A tyrosine stands out from a helix of Mobile mystery protein B, from Alphaproteobacteria, with nonpolar side chains and positively charged arginines nearby. What should a binder offer such a surface?

Target sequence: MIFTYGEGATPFNEDDADKLIPNHIRTQHQLNEWEQANILIAERYLFSRKRNDILTTAFINRIHKKMFGQTWKWAGTFRKHQTNIGVKPYEITSCLKILCDDAKFWVSNQIYEAEEIAVRFHHRLVAIHPYPNGNGRLSRLMGDVLLYNLKNKRLSWGRVSLVQASQTRQEYIRSLREADQGNYVDLLKFAVG

Starting minibinder: DDDDDDDDDFDDEEEEEEDEAFDILFILVHRGVFTPSEALELVEENSDNIPKLLRYLRKKLKQ

Modelled complex:
């Protein structure tokens, strides 16, 4: 069983085939295998060392590019269309800048403990929703990279509960909704485990 | 071992080496030299020495 930041692959549909980089993918299973390998290998590279300047839009784009850049042509490129969640496309750049500046302030002034900084950063990034897809997986990985840089630790994101995957997803979604209202208690419990 | 404040230029070079290793690895997976699982194991075994992994991958790519 592979424990990843991704809970599942990007849904495969025929309209997206021209956006794939590898030319052999024709099924959801093939996409899952390729995409998952991309994400897992990117994760191993990202945690091979600590990194500078991680609280920047450029770094966030680079993470998304590493995660999806061997699979999807849109990797590392902001969405151009409004989605059900997320800020307006023309606001993505400014929202990411504000988030990164806020996180730098949280770190420099010890506003929160490192785990809470990582969880709050992840939640804000999910809400901005910068890319065509992979935003949840990106946001969780960015939270882990940030925590790793601060404390040499990684969040669990509920990996202890993998036997109950649908229940775990429901808990995560509920915790995100509470964080939307300013209450991070359950999201922090979920991520720290 | 290097600390963060030494390495603005070094981070860029490490990123480039990581990107090249990443790219070559996936070329080899597409060619069937490695399965996706084998590629992941290779990275896990060598994640602490990317320059060595890159030299190995460059050699494999030329075959």
């Amino acid at each position: 069983m592979i424990f990843t930041y991704g809970e599942g692959a990007t849904p495969f549909n025929e309209d997206d085939a021209d956006k794939l980089i590898p030319n052999h993918i024709r099924t959801q299973h093939q996409l899952n295998e390729w995409e998952q390998a991309n994400i897992l290998i990117a994760e191993r590279y990202l945690f091979s060392r600590k990194r500078n300047d991680i609280l920047t839009t450029a770094f966030i784009n680079r993470i998304h590019k590493k995660m999806f850049g061997q699979t999807w042509k849109w990797a590392g490129t902001f969405r151009k269309h409004q989605t059900n969640i997320g800020v307006k496309p023309y606001e993505i750049t400014s929202c990411l800048k504000i988030l990164c500046d806020d996180a730098k302030f949280w770190v420099s002034n010890q506003i929160y403990e490192a785990e809470e900084i990582a969880v709050r950063f992840h939640h804000r990034l999910v809400a901005i929703h910068p890319y065509p897809n992979g935003n949840g997986r990106l946001s969780r990985l960015m939270g882990d990279v940030l925590l790793y840089n601060l404390k040499n630790k990684r969040l669990s994101w509920g990996r202890v509960s993998l036997v109950q995957a649908s229940q775990t997803r429901q808990e995560y979604i509920r915790s995100l909704r509470e964080a939307d209202q300013g209450n991070y208690v359950d999201l922090l419990k979920f991520a720290v485990g | 071992d290097d600390d963060d404040d030494d390495d603005d230029d070094f981070d860029d070079e490490e990123e480039e080496e990581e990107d090249e290793a990443f790219d070559i690895l996936f070329i080899l997976v597409h060619r069937g030299v490695f399965t996706p699982s084998e590629a992941l194991e290779l990275v896990e075994e060598n994640s602490d020495n990317i320059p060595k992994l890159l030299r190995y991958l460059r050699k494999k790519l030329k075959q």

None of these binders has been made or tested, so every structure and binding outcome is a prediction. Each mutant is built from, and compared with, the best design so far, called the reference. Edited residues always belong to the binder.

## Leu25Gln

Leu25, in the binder's first helix, rests against target Ile41. Is Leu25Gln good or bad for predicted binding?

Result: Very bad, and the reference stays. The mutant has no reliable placement on the target. Glutamine probably puts a polar amide where a nonpolar side chain needs to fit.

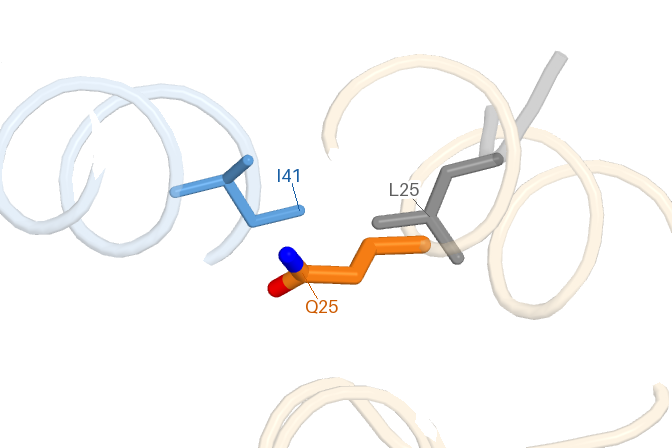
Leu25Gln beside target Ile41, with the old side chain gray, the new one orange and the target's residues blue. Here and below, any dashes link polar atoms that lie close in one sampled model; some don't hold up in repeat predictions, and the text doesn't count them.

## Phe22Gln

Phe22 lies against target Ile41, Ala42, Tyr45 and Lys66. How does Phe22Gln compare with the reference in predicted affinity?

Result: It far outperforms the reference and replaces it. Gln22 touches target Tyr45 and Gln70 and hydrogen-bonds to the Lys66 backbone, while binder His30 gains a hydrogen bond to target Asn23. The amide likely satisfies a polar group that a phenyl ring cannot.

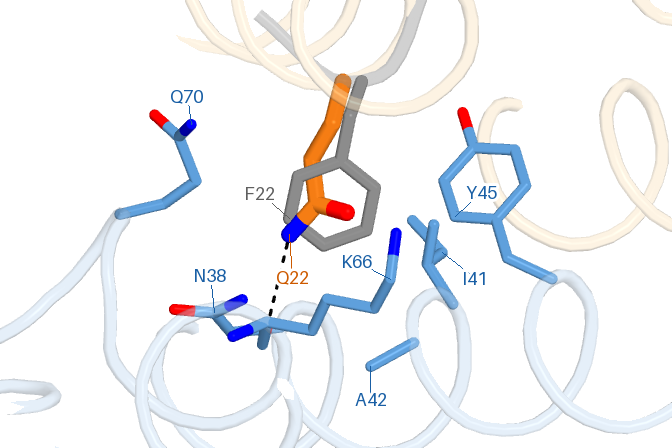
Phe22Gln among target Ile41, Ala42, Tyr45, Lys66 and Gln70.

## Asp4His and Phe26Thr

Asp4 grazes target Asp53, while Phe26 covers target Trp34, Ala37, Asn38, Ile41 and Gln70. With Asp4His and Phe26Thr, is predicted binding up, down or flat?

Result: Sharply down, so neither edit is kept. No dependable complex emerges. Threonine may be too short to cover that patch, though the edits are not separated.

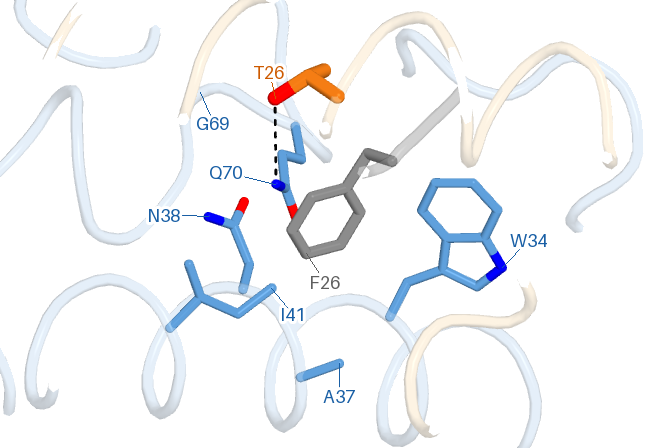
Phe26Thr facing target Trp34, Ala37, Asn38, Ile41 and Gln70.

## Glu44Asp, Asn49Arg and Leu53His

Glu44, in the second helix, forms a salt bridge with target Arg44. Asn49 has no lasting contact, and Leu53, in the third helix, brushes target Tyr45. Are Glu44Asp, Asn49Arg and Leu53His good or bad?

Result: Very bad for predicted binding, and all are dropped. The binder's position becomes uncertain, so contacts cannot tell us which edit is responsible.

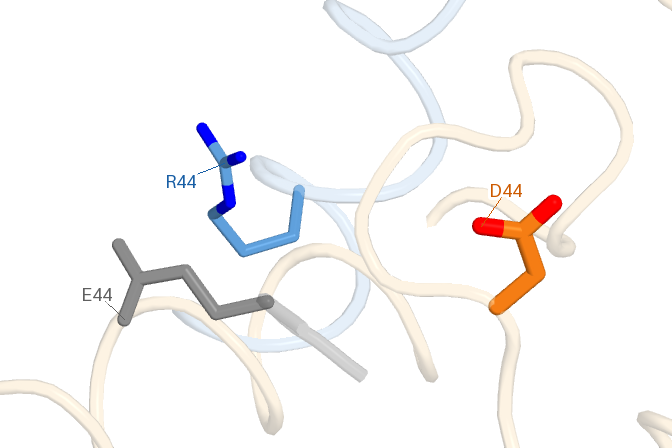
Glu44Asp near target Arg44, with the mutant laid onto the earlier design's pose.

## Phe10Trp, Asp12Glu and Ala21Ser

Phe10 and Asp12 have no regular target partner, and Ala21 just reaches target Tyr45. How does a mutant with Phe10Trp, Asp12Glu and Ala21Ser compare?

Result: It outperforms the reference in predicted affinity, and all three edits carry forward. Ser21 sits against target Tyr45 and hydrogen-bonds to it, Trp10 skims target Asn52, and Glu12 stays free. Binder Gln22 adds a backbone hydrogen bond with Tyr45. The small serine hydroxyl is a plausible contributor, but it is not tested alone.

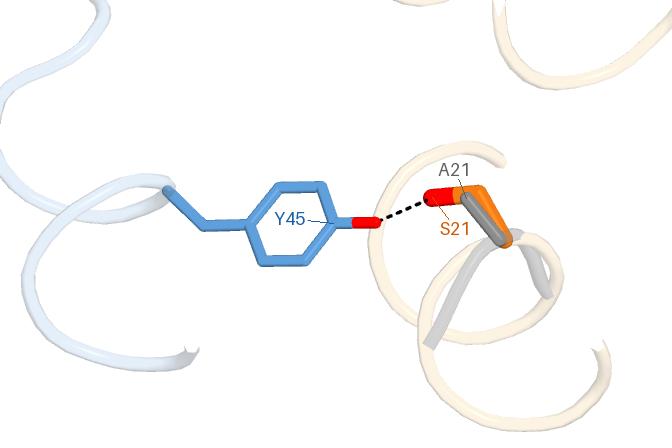
Ala21Ser beside target Tyr45.

## Asp6Asn, Ser21Val and Ala39Tyr

Asp6 makes no steady contact, Ser21 hydrogen-bonds to target Tyr45, and Ala39 lightly touches target Ile41. Up, down or flat for Asp6Asn, Ser21Val and Ala39Tyr?

Result: Predicted binding is far down, and the reference stands. No bound arrangement can be trusted. Valine lacks the hydroxyl and tyrosine may crowd target Ile41, so either could be the cause.

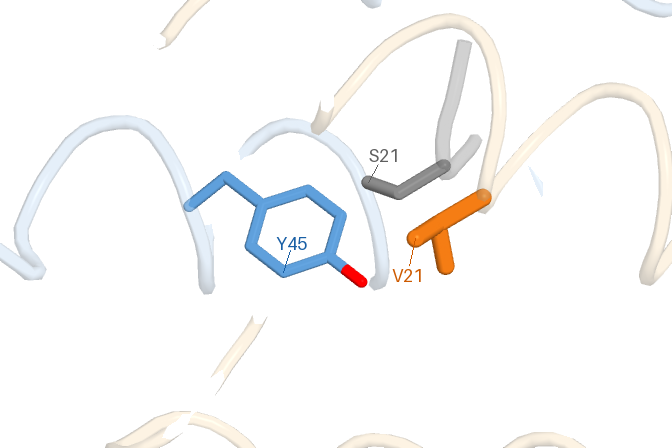
Ser21Val next to target Tyr45.

## Phe26Met and Ile27Glu

Phe26 still spans target Trp34, Ala37, Asn38, Ile41 and Gln70, while Ile27 has no stable contact. Are Phe26Met and Ile27Glu good or bad for predicted binding?

Result: Good, and this mutant becomes the reference. Met26 keeps the same partners, and Glu27 finds none. Binder Leu25 shifts from target Ile41 to Tyr45, and binder Ser21 gains a backbone hydrogen bond with that tyrosine. Flexible methionine may let the helix settle, or the added negative charge may suit this basic site.

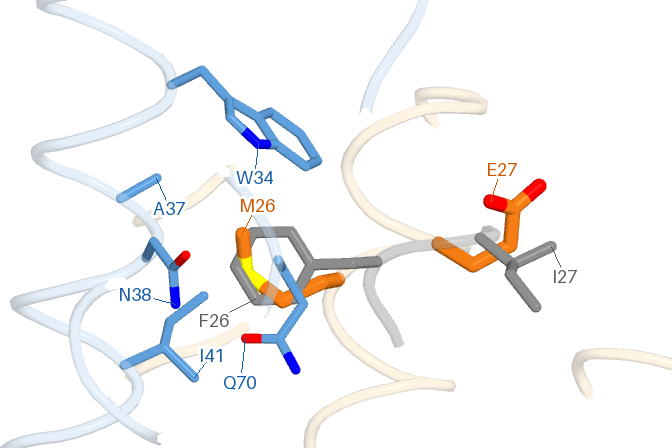
Phe26Met and Ile27Glu with target Trp34, Ala37, Asn38, Ile41 and Gln70.

## Val29Ile, Glu44Asp and Leu53His

Val29 grazes target Trp34 and Ile41, Glu44 pairs with target Arg44, and Leu53 now leans on target Tyr45. How do Val29Ile, Glu44Asp and Leu53His fare together?

Result: The mutant falls far short of the reference in predicted affinity and is discarded. Asp44 keeps the salt bridge and Ile29 brushes target Ile41, but His53 leaves target Tyr45 and binder Ser21 loses its hydrogen bonds there. A loosened hold on the tyrosine is the likely cost.

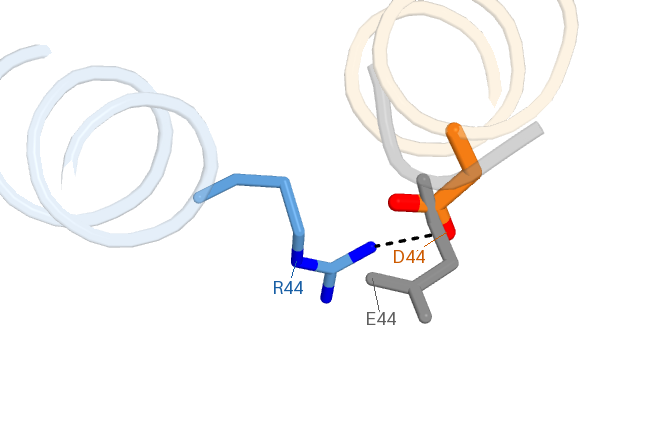
Glu44Asp opposite target Arg44.

## Leu25Phe

Leu25 now lies against target Tyr45. Is predicted binding up, down or flat with Leu25Phe?

Result: Steeply down, so leucine stays. Phe25 meets target Ile41 instead, binder Ser21 loses its packing and backbone hydrogen bond with target Tyr45, and binder Gln22 no longer rests on target Gln70. Since glutamine also fares poorly here, the position seems to need leucine's shape as well as its nonpolar character.

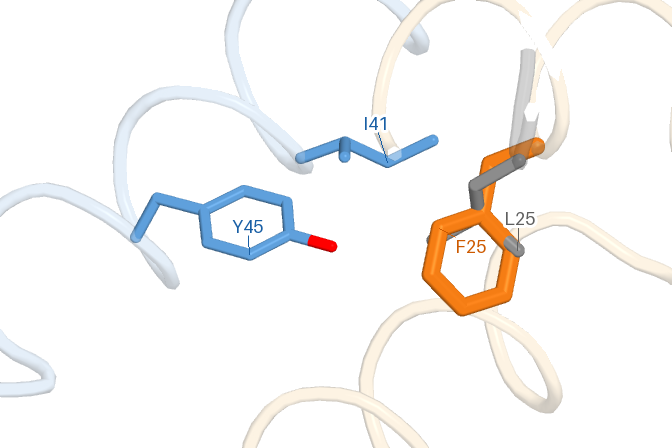
Leu25Phe with target Ile41 and Tyr45.

## Asp11Glu, Glu14Asn and Asp48Glu

Asp11 skims target Arg49 and Asn52, Glu14 forms a salt bridge with that arginine, and Asp48 hydrogen-bonds backbone to backbone with target Ser48. Are Asp11Glu, Glu14Asn and Asp48Glu good or bad?

Result: Neither, as predicted binding is about the same, and the reference stays. Asn14 still touches target Arg49, but Glu11 now supplies the salt bridge, perhaps compensating. Glu48 keeps the backbone bond, which does not use its side chain.

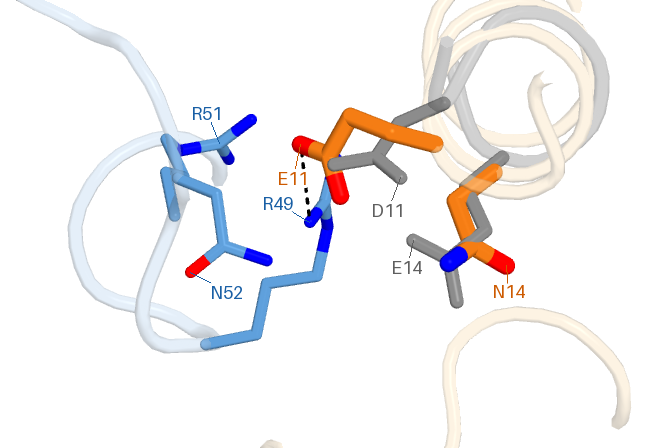
Asp11Glu and Glu14Asn near target Arg49, Arg51 and Asn52.

## His30Arg and Ser47Ala

His30 touches target His24 and Trp34, hydrogen-bonding to the former, and Ser47 just reaches target Ser48. How does predicted affinity compare after His30Arg and Ser47Ala?

Result: It closely matches the reference, which is retained. Arg30 keeps both neighbours without the hydrogen bond, and Ala47 settles against target Ser48. These peripheral positions appear tolerant.

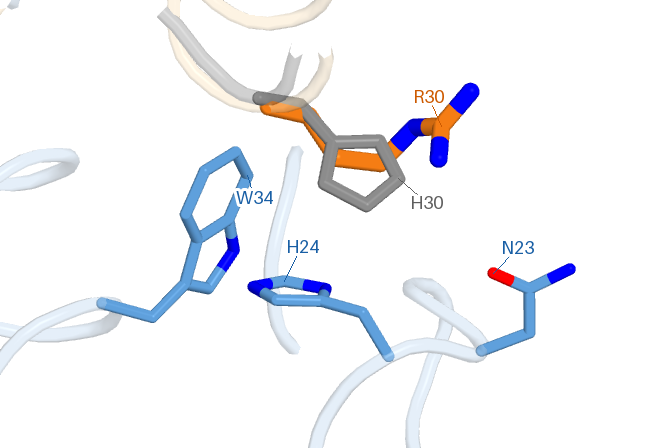
His30Arg beside target Asn23, His24 and Trp34.

## Glu44Asp and Ser47Ala

Glu44 lies along target Arg44 and pairs with its charge, while Ser47 grazes target Ser48. Up, down or flat for Glu44Asp with Ser47Ala?

Result: Predicted binding is essentially flat, and neither edit is adopted. Asp44 loses the packing but holds the salt bridge, and Ala47 contacts target Ser48. Binder Ser21 and Leu25 give up some contact with target Tyr45 at no evident net cost. Suspicion in the earlier Glu44Asp mutants therefore shifts toward their other shared edit, Leu53His.

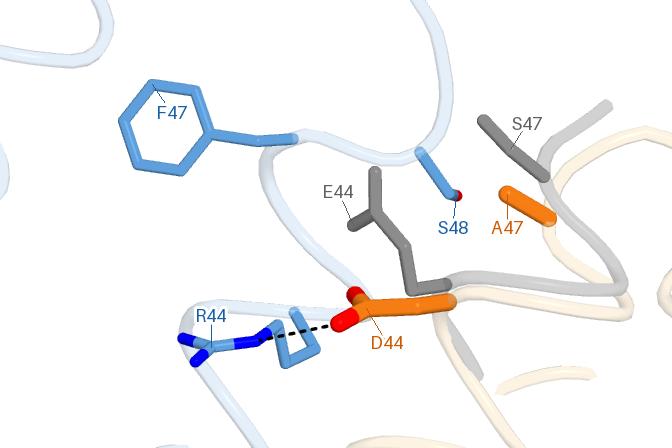
Glu44Asp and Ser47Ala with target Arg44, Phe47 and Ser48.

## Glu18Thr, Gln22Leu and Ile50Thr

Glu18 forms salt bridges with target Arg49, Arg51 and Lys66. Gln22 hydrogen-bonds to target Gln70 and the Lys66 backbone, and Ile50 touches target Tyr45. Are Glu18Thr, Gln22Leu and Ile50Thr good or bad?

Result: Very bad for predicted binding, and none is kept. Thr18 touches target Tyr45 and hydrogen-bonds to Lys66 but cannot form salt bridges. Leu22 meets target Ile41, Tyr45 and Gln70 without hydrogen bonds, and Thr50 disengages. Each loss could contribute.

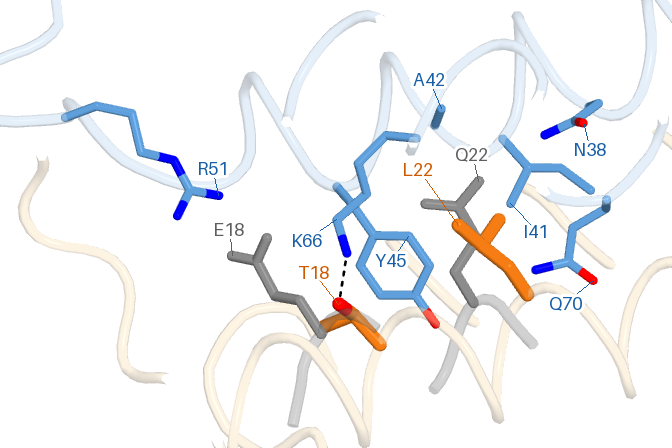
Gln22Leu and Glu18Thr among target Ile41, Tyr45, Arg51, Lys66 and Gln70.

## Asp23Ala, Pro51Arg and Leu53His

Asp23 hydrogen-bonds to target Gln70, Pro51 has no lasting contact, and Leu53 rests on target Tyr45. How does the mutant with Asp23Ala, Pro51Arg and Leu53His compare?

Result: Its predicted affinity falls far short, and the reference holds. Ala23 only brushes target Gln70, neither Arg51 nor His53 engages, and binder Ser21 loses its hydrogen bonds with target Tyr45. Leu53His is again a suspect, although the lost aspartate may also matter.

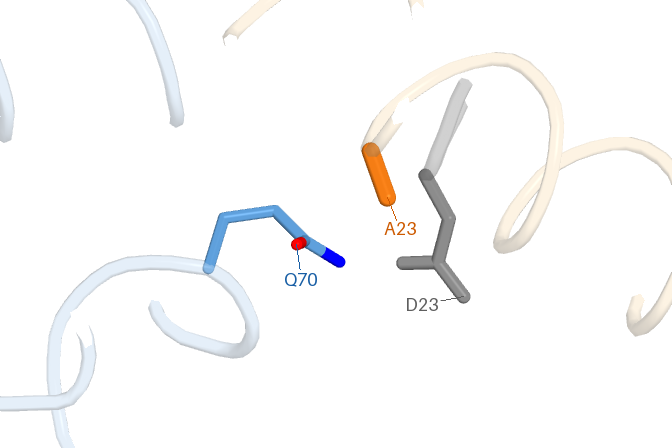
Asp23Ala beside target Gln70.

## Asp8Gly

Asp8, in the binder's acidic tail, has no steady partner in the reference. Is predicted binding up, down or flat with Asp8Gly?

Result: About flat, so the reference is unchanged. Gly8 is equally detached, which suggests that this side chain contributes little.

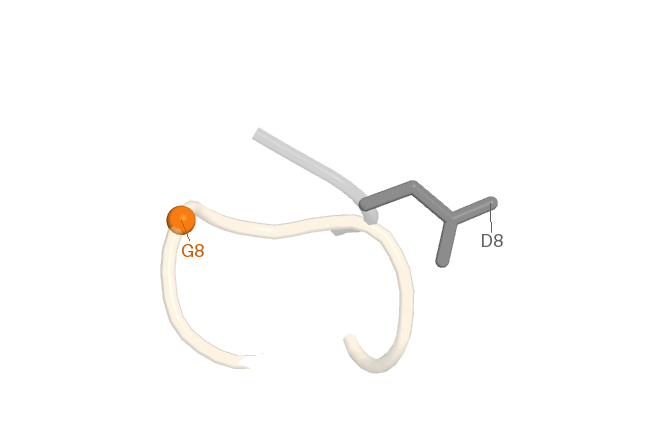
Asp8Gly, with the old binder laid onto the new pose and no target residue close enough to draw.

## Asp19Tyr, Ser47Tyr and Leu53Asn

Asp19 forms salt bridges with target Arg62 and Lys66, Ser47 skims target Ser48, and Leu53 contacts target Tyr45. Are Asp19Tyr, Ser47Tyr and Leu53Asn good or bad?

Result: Very bad for predicted binding, and all are set aside. Tyr19 spreads over target Lys65, Lys66, Gly69 and Gln70, adding hydrogen bonds, and Tyr47 meets target Ser48. Yet the Asp19 salt bridges vanish, Asn53 hardly reaches target Tyr45, and binder Ser21 loses its hydrogen bonds there. The new contacts apparently cannot repay those losses.

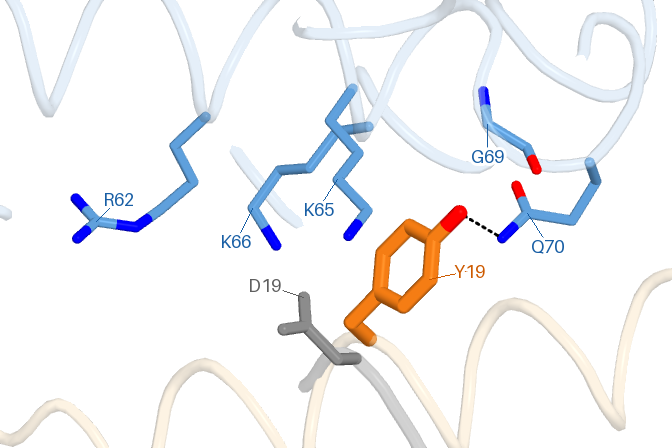
Asp19Tyr among target Arg62, Lys65, Lys66, Gly69 and Gln70.

## What does this target want?

The best design overall carries Phe10Trp, Asp12Glu, Ala21Ser, Phe22Gln, Phe26Met and Ile27Glu. It is predicted to bind far better than the start, with a confidently modelled interface.

Final sequence: DDDDDDDDDWDEEEEEEEDESQDILMELVHRGVFTPSEALELVEENSDNIPKLLRYLRKKLKQ

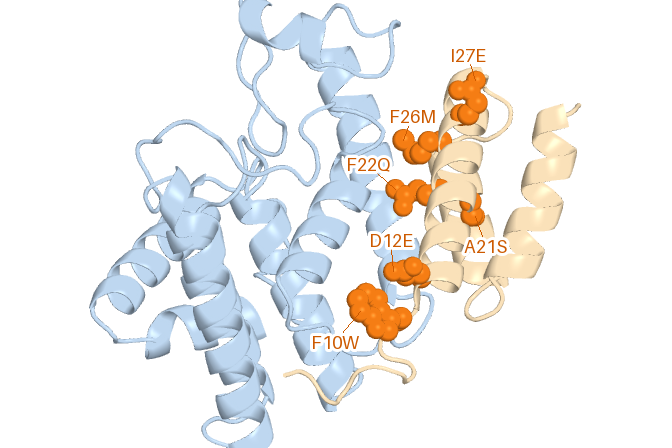
The whole final complex, with the target pale blue, the binder pale orange and the side chains that differ from the start as orange spheres.

The predictions favor surrounding target Tyr45 with a small hydroxyl at binder position 21 and aliphatic side chains at 25, 43, 50 and 53. They favor glutamine at 22, the only gain traced to a single edit, with hydrogen bonds to target Gln70 and the Lys66 backbone. At 26, they favor a long nonpolar side chain such as methionine across the target patch from Trp34 to Ile41.

Around this core, they favor acids. Binder Glu14, Glu15, Glu18 and Asp19 face target Arg49, Arg51, Arg62 and Lys66, and either acid at binder position 44 pairs with target Arg44. Binder positions 8, 30 and 48 appear more forgiving.

The clearest things to avoid are a polar amide or an aromatic ring at 25. With less certainty, because those edits come in groups, the predictions also disfavor valine at 21, threonine at 26, polar residues at 50 or 53, and removing the acids at 18, 19 or 23.